The target is the bacterial molybdopterin synthase sulfur carrier subunit.

Target sequence: MPEVTLRLYSVLREIVGEGKIIMNVPEGSSVKELIRSLFDQYKEKFIERYGSLFKKKNMEERFLVFINNNPISSLNGFETKLKDKDKVEILEPISGG

Starting antibody Fv, with each chain numbered sequentially: VH: EVKLLESGPGLVQPSQTLSLTCTVSGFTPRYYGDSWVRQPPGKGLEWIAAINYEGNTYYNSALKSRLSINRDTSKSQVFLKMNSLQTEDTAIYFCTRTTIQTGMSYWGPGTMVTVSS VL: DIQMTQSPPSLSASLGDKVTITCQASQDIVPLLAWYQQKPGKAPRQLIRYAHVLSLGTPSRFSGSGSGRDFSFSISNVASEDIASYYCLQEFSLSTFGAGTKLEIK

Folding the sequences together gives this model.
Amino acid sequence: MPEVTLRLYSVLREIVGEGKIIMNVPEGSSVKELIRSLFDQYKEKFIERYGSLFKKKNMEERFLVFINNNPISSLNGFETKLKDKDKVEILEPISGG
Amino acid sequence: EVKLLESGPGLVQPSQTLSLTCTVSGFTPRYYGDSWVRQPPGKGLEWIAAINYEGNTYYNSALKSRLSINRDTSKSQVFLKMNSLQTEDTAIYFCTRTTIQTGMSYWGPGTMVTVSS
Amino acid sequence: DIQMTQSPPSLSASLGDKVTITCQASQDIVPLLAWYQQKPGKAPRQLIRYAHVLSLGTPSRFSGSGSGRDFSFSISNVASEDIASYYCLQEFSLSTFGAGTKLEIK
């Protein structure tokens, strides 16, 4: 089971209550699945912060994600597969979209 | 083809309010934000305001008390107001559109605003 | 607010040189840093995003590196079309441009 380290910034850090957490993900899991797992684990706080926007499909697309300092846009996007020991940084950009 | 175009008054007097409009065409992505960036003659770039895809507004701290950014998404327009103009507000004003994945990658040609008595 | 210290304010280079420009952030900005080129009378053009990712159409002789607080931008094999001003931009918290670096060929 791949173990990934998440670093969380700004609003995600506030929702989770920590800036760094470790998650074990099923083998072959994608970035999308990781983010949706995070959404499920902290569902009440995500609903408190985002309201009706949280129900929209593709909610993960509002987040900027890096794996080992590489943006997922230079990889396979949200379908990028996670590997054991990956360092994943997730944030919502504050200024602009 | 994505195009951004700023429009504004050109010449204004001190103490007046600046009103700028940025009109965007040919842009299809769903999640974007818009910023205003200015550049005094011979000087560097200064970010001054932004509005994100949720409609939240952000301002340069030194200018915040004088600024207002708004938008009309149905017309694909972004507006900037700046109160209490002074001569040091003379600059080229650019609008720029950002996406979450690319940052400030779309720019208008800028519009010159001169604040002079 | 995050301060960006860009160095040097100006550079003079010969054709074919390698030049390096730096930006230092007042706090950790992850790799949320971009580099822009601006030629006189034109809008800025993004060359690099996320510290090291080349934007579409950026020649491979441009490169960037860094994370955290310290970032570098380099032009290998400087050409006459590289005469411009260069700016870093952080977008981690609000947006802040560096003061700029003017590149001249001589």
């Amino acid at each position: 089971m791949p173990e990934v380290t998440l670093r969380l910034y700004s609003v995600l850090r506030e929702i989770v209550g920590e800036g760094k957490i470790i998650m074990n993900v099923p083998e072959g899991s994608s970035v999308k699945e990781l983010i949706r797992s995070l959404f499920d684990q902290y569902k009440e706080k995500f609903i408190e912060r985002y309201g009706s926007l949280f129900k929209k499909k593709n909610m993960e697309e509002r987040f900027l994600v890096f794996i080992n300092n590489n943006p997922i846009s230079s990889l396979n996007g949200f379908e990028t597969k996670l590997k054991d020991k990956d360092k994943v940084e997730i944030l919502e950009p504050i200024s602009g979209g | 083809e994505v195009k951004l175009l700023e429009s504004g008054p050109g010449l204004v007097q001190p103490s007046q309010t600046l009103s700028l409009t940025c009109t965007v065409s040919g842009f299809t992505p769903r999640y974007y934000g818009d910023s205003w960036v200015r550049q005094p003659p011979g000087k560097g770039l200064e970010w001054i305001a932004a509005i994100n895809y949720e409609g939240n507004t952000y301002y340069n701290s030194a200018l915040k008390s004088r600024l207002s950014i708004n938008r009309d998404t149905s017309k694909s327009q972004v507006f900037l107001k700046m109160n209490s103009l002074q001569t040091e507000d003379t600059a080229i004003y650019f609008c720029t559109r950002t996406t979450i994945q690319t940052g400030m990658s779309y720019w208008g040609p800028g519009t010159m605003v001169t604040v002079s008595s | 607010d995050i301060q960006m210290t860009q160095s040097p304010p100006s550079l003079s280079a010969s054709l074919g040189d390698k030049v390096t420009i730096t930006c230092q952030a007042s706090q950790d900005i992850v790799p949320l840093l971009a580099w822009y080129q601006q030629k006189p009378g034109k809008a800025p053009r993004q060359l690099i995003r996320y510290a090291h990712v080349l934007s579409l159409g950026t020649p491979s002789r441009f490169s960037g590196s860094g994370s955290g607080r310290d970032f570098s931008f380099s032009i290998s094999n400087v050409a006459s079309e590289d005469i411009a001003s260069y700016y870093c931009l952080q977008e981690f918290s609000l947006s802040t441009f560096g003061a700029g670096t003017k590149l001249e060929i001589k």

All structures are computed, and every gain, loss or preservation of binding is a prediction rather than a measurement.

Round 1 tests light-chain Ser93Phe, and the predicted outcome is no real change in binding. The serine in CDR-L3 only grazes target Ile94, whereas the phenylalanine ring rests against it. This added nonpolar contact appears to be worth little, and the starting design remains the parent.

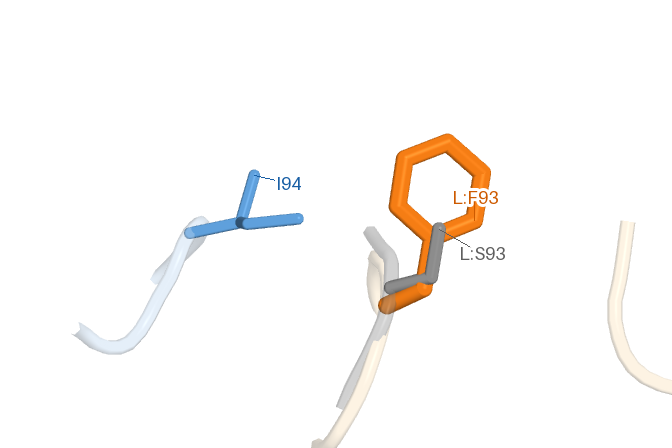
Light-chain Ser93Phe beside target Ile94, with the old side chain gray, the new one orange and target residues blue. Here and below, any dashes link polar atoms that lie close in one sampled model; some don't hold up in repeat predictions, and the text doesn't count them.

In round 2, for the light-chain Pro31Leu variant, the modelled affinity improves. Proline at this CDR-L1 position contacts target Phe66, and leucine keeps that contact while also reaching target Asn69. The longer, more flexible side chain probably covers the edge of this hydrophobic patch more fully. The variant becomes the parent.

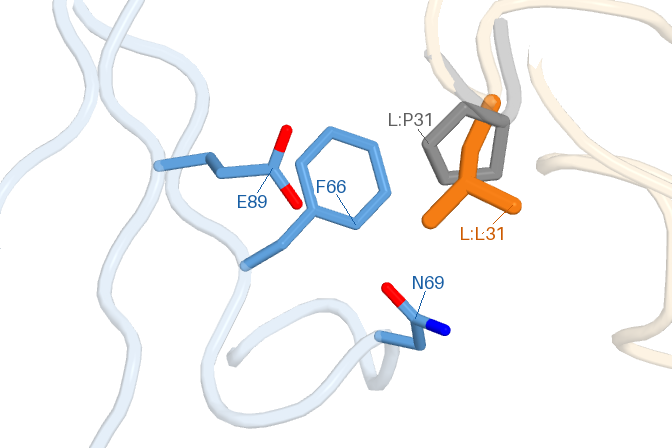
Light-chain Pro31Leu with target Phe66, Asn69 and Glu89.

Round 3 combines light-chain Tyr50Val and His52Thr in CDR-L2, and binding is expected to be on par with the parent's. Valine retains the tyrosine's contacts with target Phe66 and Pro71 but not Leu64. Threonine gives up the histidine's hydrogen bond to the target Asn69 backbone and only brushes Pro71. Elsewhere, heavy-chain Glu54 loses its salt bridge to target Arg62, while new contacts from heavy-chain Gln101 and light-chain Val30 may compensate. The parent is retained.

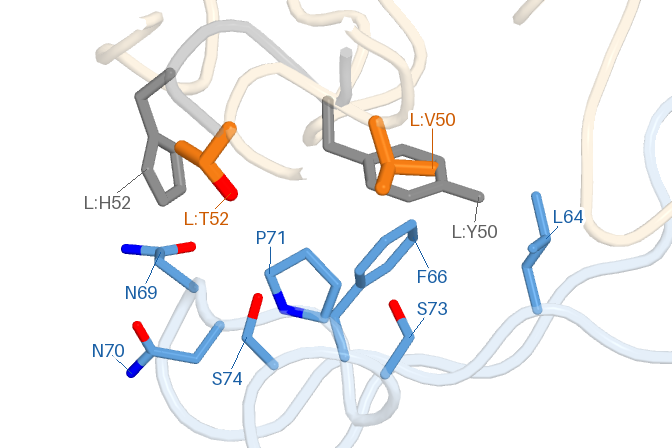
Light-chain Tyr50Val and His52Thr with target Leu64, Phe66, Asn69, Asn70 and Pro71.

Round 4 introduces heavy-chain Arg30Gln, Tyr32Leu and Tyr58Val, and the predicted effect is that binding gets neither stronger nor weaker. The pose shifts, and Leu32 in CDR-H1 lies along target Pro93, Ile94 and Ser95, where tyrosine only skimmed Gly97. Heavy-chain position 58 moves from target Ile94 to Gly96, and position 30 remains marginal. The new packing may be offset by losses that include the salt bridge to target Arg62. None of the substitutions is kept.

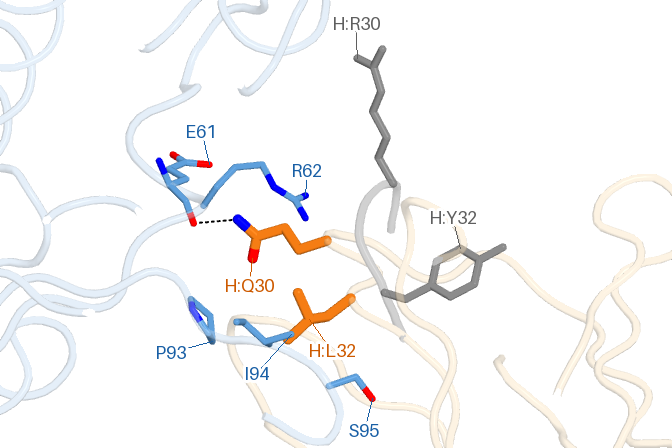
Heavy-chain Tyr32Leu and Arg30Gln with target Glu61, Arg62 and Pro93 to Ser95, the old binder laid onto the new pose.

In round 5, heavy-chain Ile100Gly with light-chain Phe92His is predicted to be harmful to binding. Ile100 in CDR-H3 fits among target Arg62, Leu64, Pro93 and Gly97, and glycine holds none of these contacts. His92 exchanges the phenylalanine's packing against target Tyr9 for a backbone hydrogen bond with Ile94, and the pose shifts. Removing two hydrophobic contacts plausibly explains the decline, although their shares cannot be separated. The parent stands.

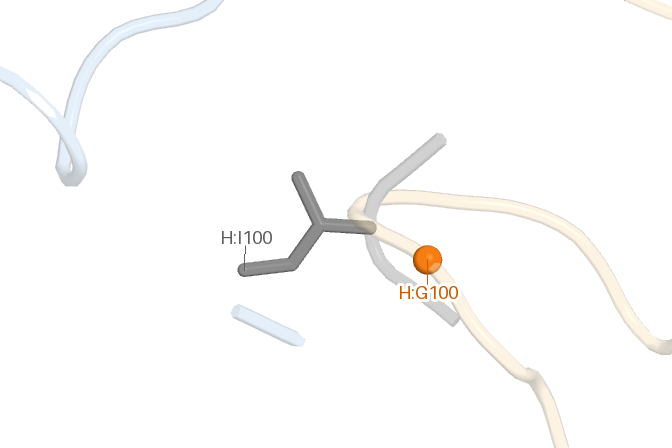
Heavy-chain Ile100Gly, with the old binder laid onto the new pose and no target residue near enough to draw.

Round 6 tests heavy-chain Gln101Leu, and the computed outcome is essentially unchanged binding. Both side chains make only glancing contact with target Ser73, so a more hydrophobic residue at this CDR-H3 position apparently finds little to bury. Small gains and losses occur elsewhere, and glutamine stays.

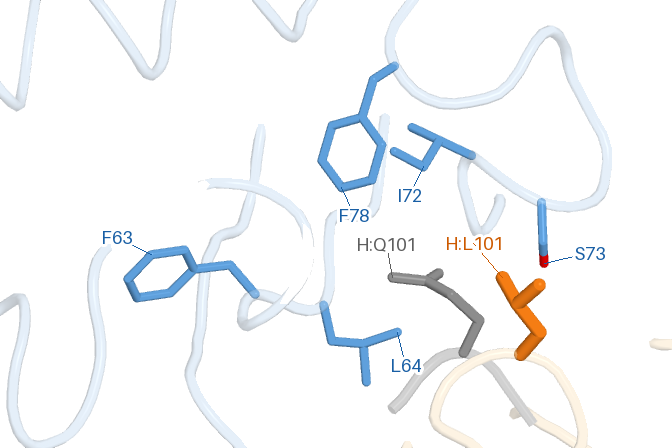
Heavy-chain Gln101Leu with target Phe63, Leu64, Ile72, Ser73 and Phe78.

In round 7, for the variant with heavy-chain Tyr58Phe and light-chain Leu32Phe, the predicted affinity declines sharply. Heavy-chain position 58 still meets target Ile94, and light-chain position 32 still meets target Leu64, Phe66 and Leu91, so the contacts do not explain the drop. A rigid ring may fit this patch less well than leucine, but the missing tyrosine hydroxyl could also matter. Both substitutions are discarded.

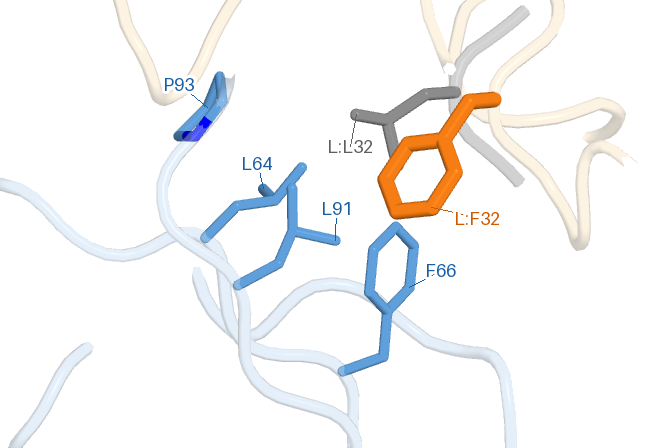
Light-chain Leu32Phe with target Leu64, Phe66, Leu91 and Pro93.

Round 8 combines heavy-chain Tyr31Gly with light-chain Tyr50Gly and Ser95Asn, and binding is expected to be weaker than the parent's. Heavy-chain position 31 loses its contact with target Glu61. Light-chain position 50, which covered target Leu64, Phe66 and Pro71, now only grazes Phe66, while Asn95 preserves the hydrogen bond to target Ser95. The surface left uncovered by the two glycines is the probable cost, and the parent is unchanged.

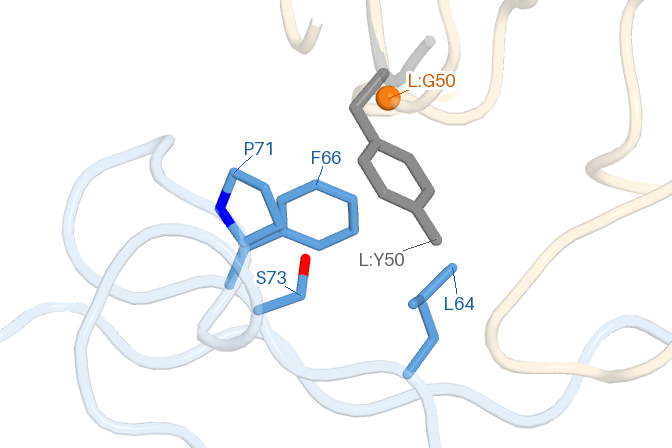
Light-chain Tyr50Gly with target Leu64, Phe66, Pro71 and Ser73.

Round 9 introduces heavy-chain Pro29Ala, Tyr31Leu and Glu54Asp, and the modelled effect is that binding gets stronger. Position 29 has no stable target contact in either form, and leucine takes over the tyrosine's contact with target Glu61. Asp54 in CDR-H2 keeps both the salt bridge to target Arg62 and the unfavorable proximity to Glu92. The unchanged contacts leave the gain unexplained, and no single substitution can be credited. All three pass into the new parent.

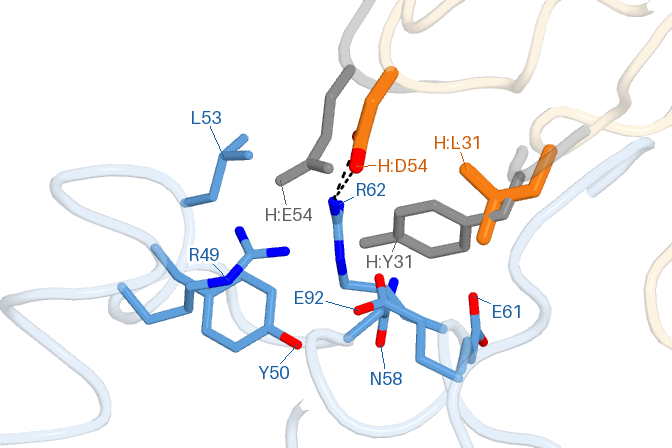
Heavy-chain Glu54Asp and Tyr31Leu with nearby target residues, including Glu61, Arg62 and Glu92.

In round 10, heavy-chain Leu31Val with light-chain Leu31Ile and Leu94Ile is predicted to be detrimental. Heavy-chain Val31 contacts target Gly97 instead of Glu61, and neighboring Arg30 loses its salt bridge to Glu61. Light-chain Ile31 still reaches target Phe66 and Asn69, but adjacent Leu32 loses target Leu64, and Ile94 drops a faint contact with target Ser95. All three new residues branch at the beta carbon, which may disturb their neighbors. The parent is retained.

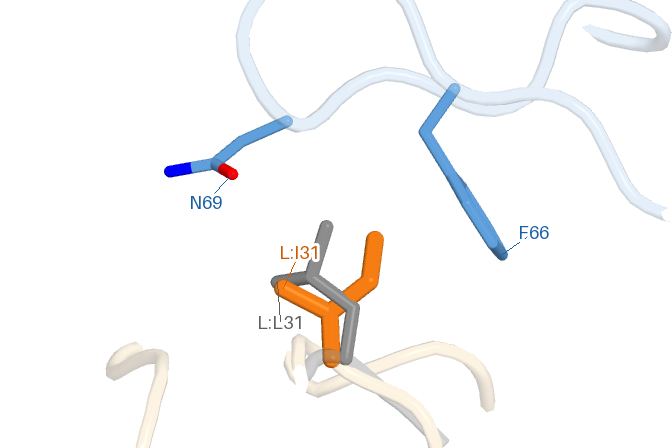
Light-chain Leu31Ile with target Phe66 and Asn69.

Round 11 tests the reversion light-chain Leu31Pro, and the computed outcome is a loss of binding. Proline keeps target Phe66 but no longer reaches Asn69, and light-chain His52 loses its hydrogen bond to the Asn69 backbone. This isolated change mirrors round 2 and supports leucine, which is kept.

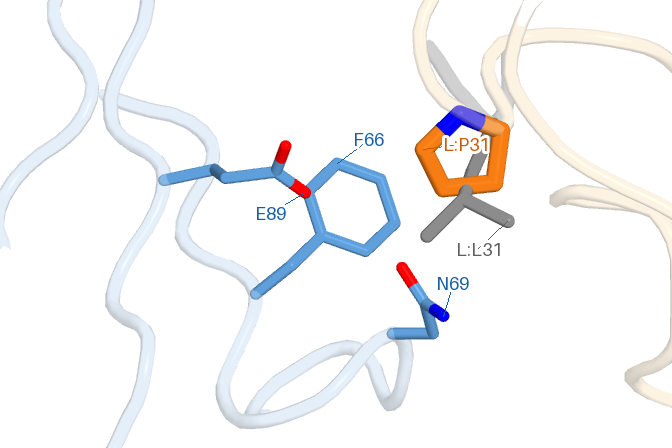
Light-chain Leu31Pro with target Phe66, Asn69 and Glu89.

In round 12, for the variant with heavy-chain Arg30Tyr and light-chain Val53Lys and Ser95Ala, the modelled affinity falls. Tyrosine cannot replace the arginine's salt bridge to target Glu61, and alanine lacks the hydroxyl that bonded to target Ser95. Lysine contacts target Pro71 as valine did. The two lost polar interactions are a plausible cause, and the variant is set aside.

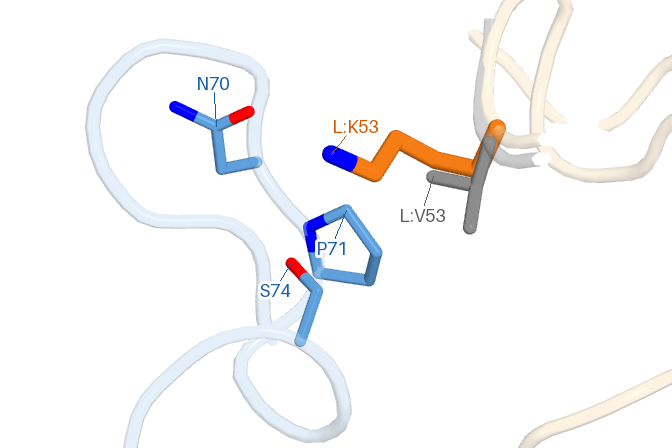
Light-chain Val53Lys with target Asn70, Pro71 and Ser74.

Round 13 combines heavy-chain Tyr58Thr and Ile100Phe, and binding is expected to fall below the parent's. Threonine scarcely reaches target Ile94, against which the tyrosine rested. Phenylalanine keeps target Pro93 but loses Arg62, Leu64 and Gly97, suggesting that a flat ring suits this site less well than isoleucine. Either change could be responsible, and neither is kept.

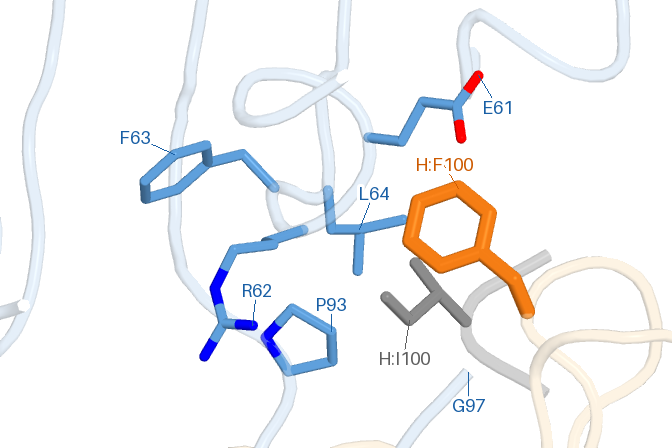
Heavy-chain Ile100Phe with target Glu61 to Leu64, Pro93 and Gly97.

Round 14 introduces heavy-chain Thr99Asp and light-chain Glu91Ser, and the predicted effect is tighter binding. Asp99 gives up the threonine's slight contact with target Gly97, whereas Ser91 in CDR-L3 settles against Gly97, where glutamate had no stable contact. A small, neutral residue may better accommodate the target's C-terminal glycine, though the pair is not separated. Heavy-chain Thr98 also gains contact with Gly97, and heavy-chain Tyr53 and Gln101 bond to the target backbone at Arg62 and Glu61, respectively. Heavy-chain Ile100 loses target Leu64, and Tyr53 its bond to target Glu92. This variant becomes the parent.

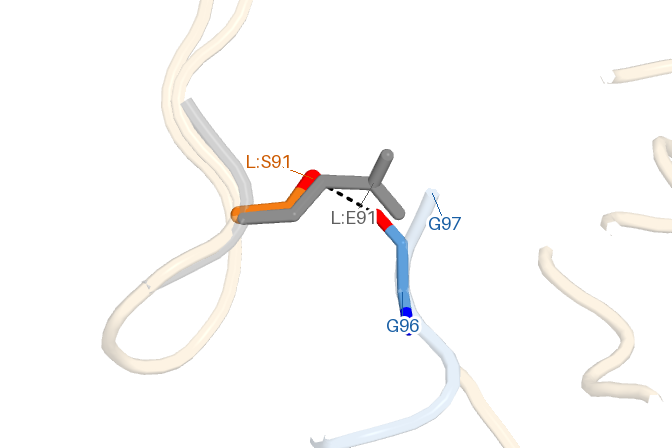
Light-chain Glu91Ser with target Gly96 and Gly97.

In round 15, light-chain Leu31Pro with Ser91Glu is predicted to harm binding. Proline again loses target Asn69, and glutamate only skims target Ser95, Gly96 and Gly97. Because Leu31Pro is unfavorable on its own, the result does not establish how much Ser91 contributes. The parent stands.

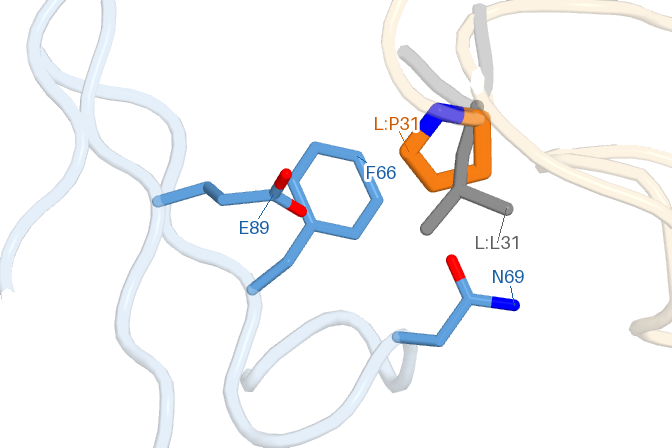
Light-chain Leu31Pro with target Phe66, Asn69 and Glu89.

Round 16 combines heavy-chain Leu31Ile and Ile51Phe with light-chain Leu31Pro, and the computed outcome is a large loss of binding. Heavy-chain Ile31 keeps target Glu61 and adds Arg62, and position 51 has no stable target contact before or after. Light-chain Pro31 this time touches both target Phe66 and Asn69, so reaching Asn69 cannot be leucine's whole advantage. The contacts do not account for the drop, although the bulky Phe51 might strain CDR-H2 from within. The variant is not kept.

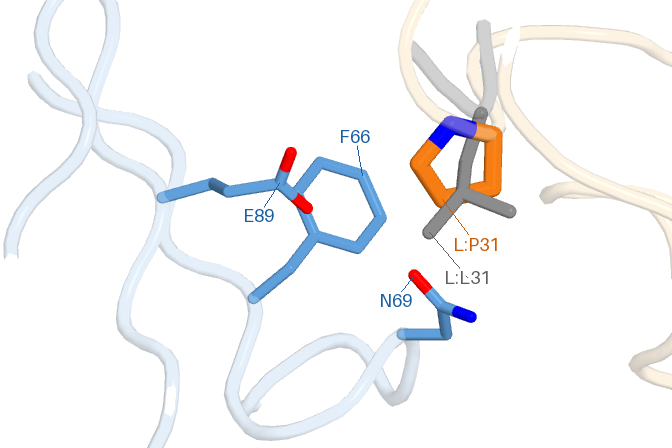
Light-chain Leu31Pro with target Phe66, Asn69 and Glu89.

The best design is the round 14 variant, which has a confidently modelled interface and is predicted to bind far better than the starting design. It carries heavy-chain Pro29Ala, Tyr31Leu, Glu54Asp and Thr99Asp, and light-chain Pro31Leu and Glu91Ser.

Final sequence: VH: EVKLLESGPGLVQPSQTLSLTCTVSGFTARLYGDSWVRQPPGKGLEWIAAINYDGNTYYNSALKSRLSINRDTSKSQVFLKMNSLQTEDTAIYFCTRTDIQTGMSYWGPGTMVTVSS VL: DIQMTQSPPSLSASLGDKVTITCQASQDIVLLLAWYQQKPGKAPRQLIRYAHVLSLGTPSRFSGSGSGRDFSFSISNVASEDIASYYCLQSFSLSTFGAGTKLEIK

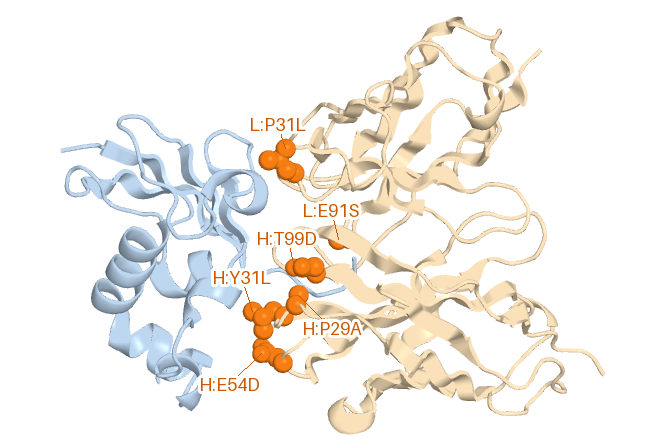
The whole final complex, with the target pale blue, the binder pale orange and side chains that differ from the start as orange spheres.

The predictions favor a binder that covers the target's hydrophobic patch of Tyr9, Leu64, Phe66, Pro71 and Leu91 with nonpolar light-chain residues: Val30, Leu31, Leu32, Tyr50, Val53 and Phe92. Leucine at light-chain position 31 is the best-supported choice, and valine appears tolerable at position 50. At target Glu61 and Arg62, the favored design offers complementary charges from heavy-chain Arg30 and Asp54, with Leu31 and Tyr53 packed alongside. Along the target's tail, it places heavy-chain Ile100 on Pro93 and Tyr58 on Ile94, with the small heavy-chain Thr98 and light-chain Ser91 against Gly97.

The predictions disfavor proline at light-chain position 31, and show no benefit from extra hydrophobicity at light-chain 93 or heavy-chain 101. With less certainty, since these changes occur only in combinations, they argue against glycine in place of large contact residues, phenylalanine at light-chain 32 or heavy-chain 51 and 100, and beta-branched residues at position 31 of either chain.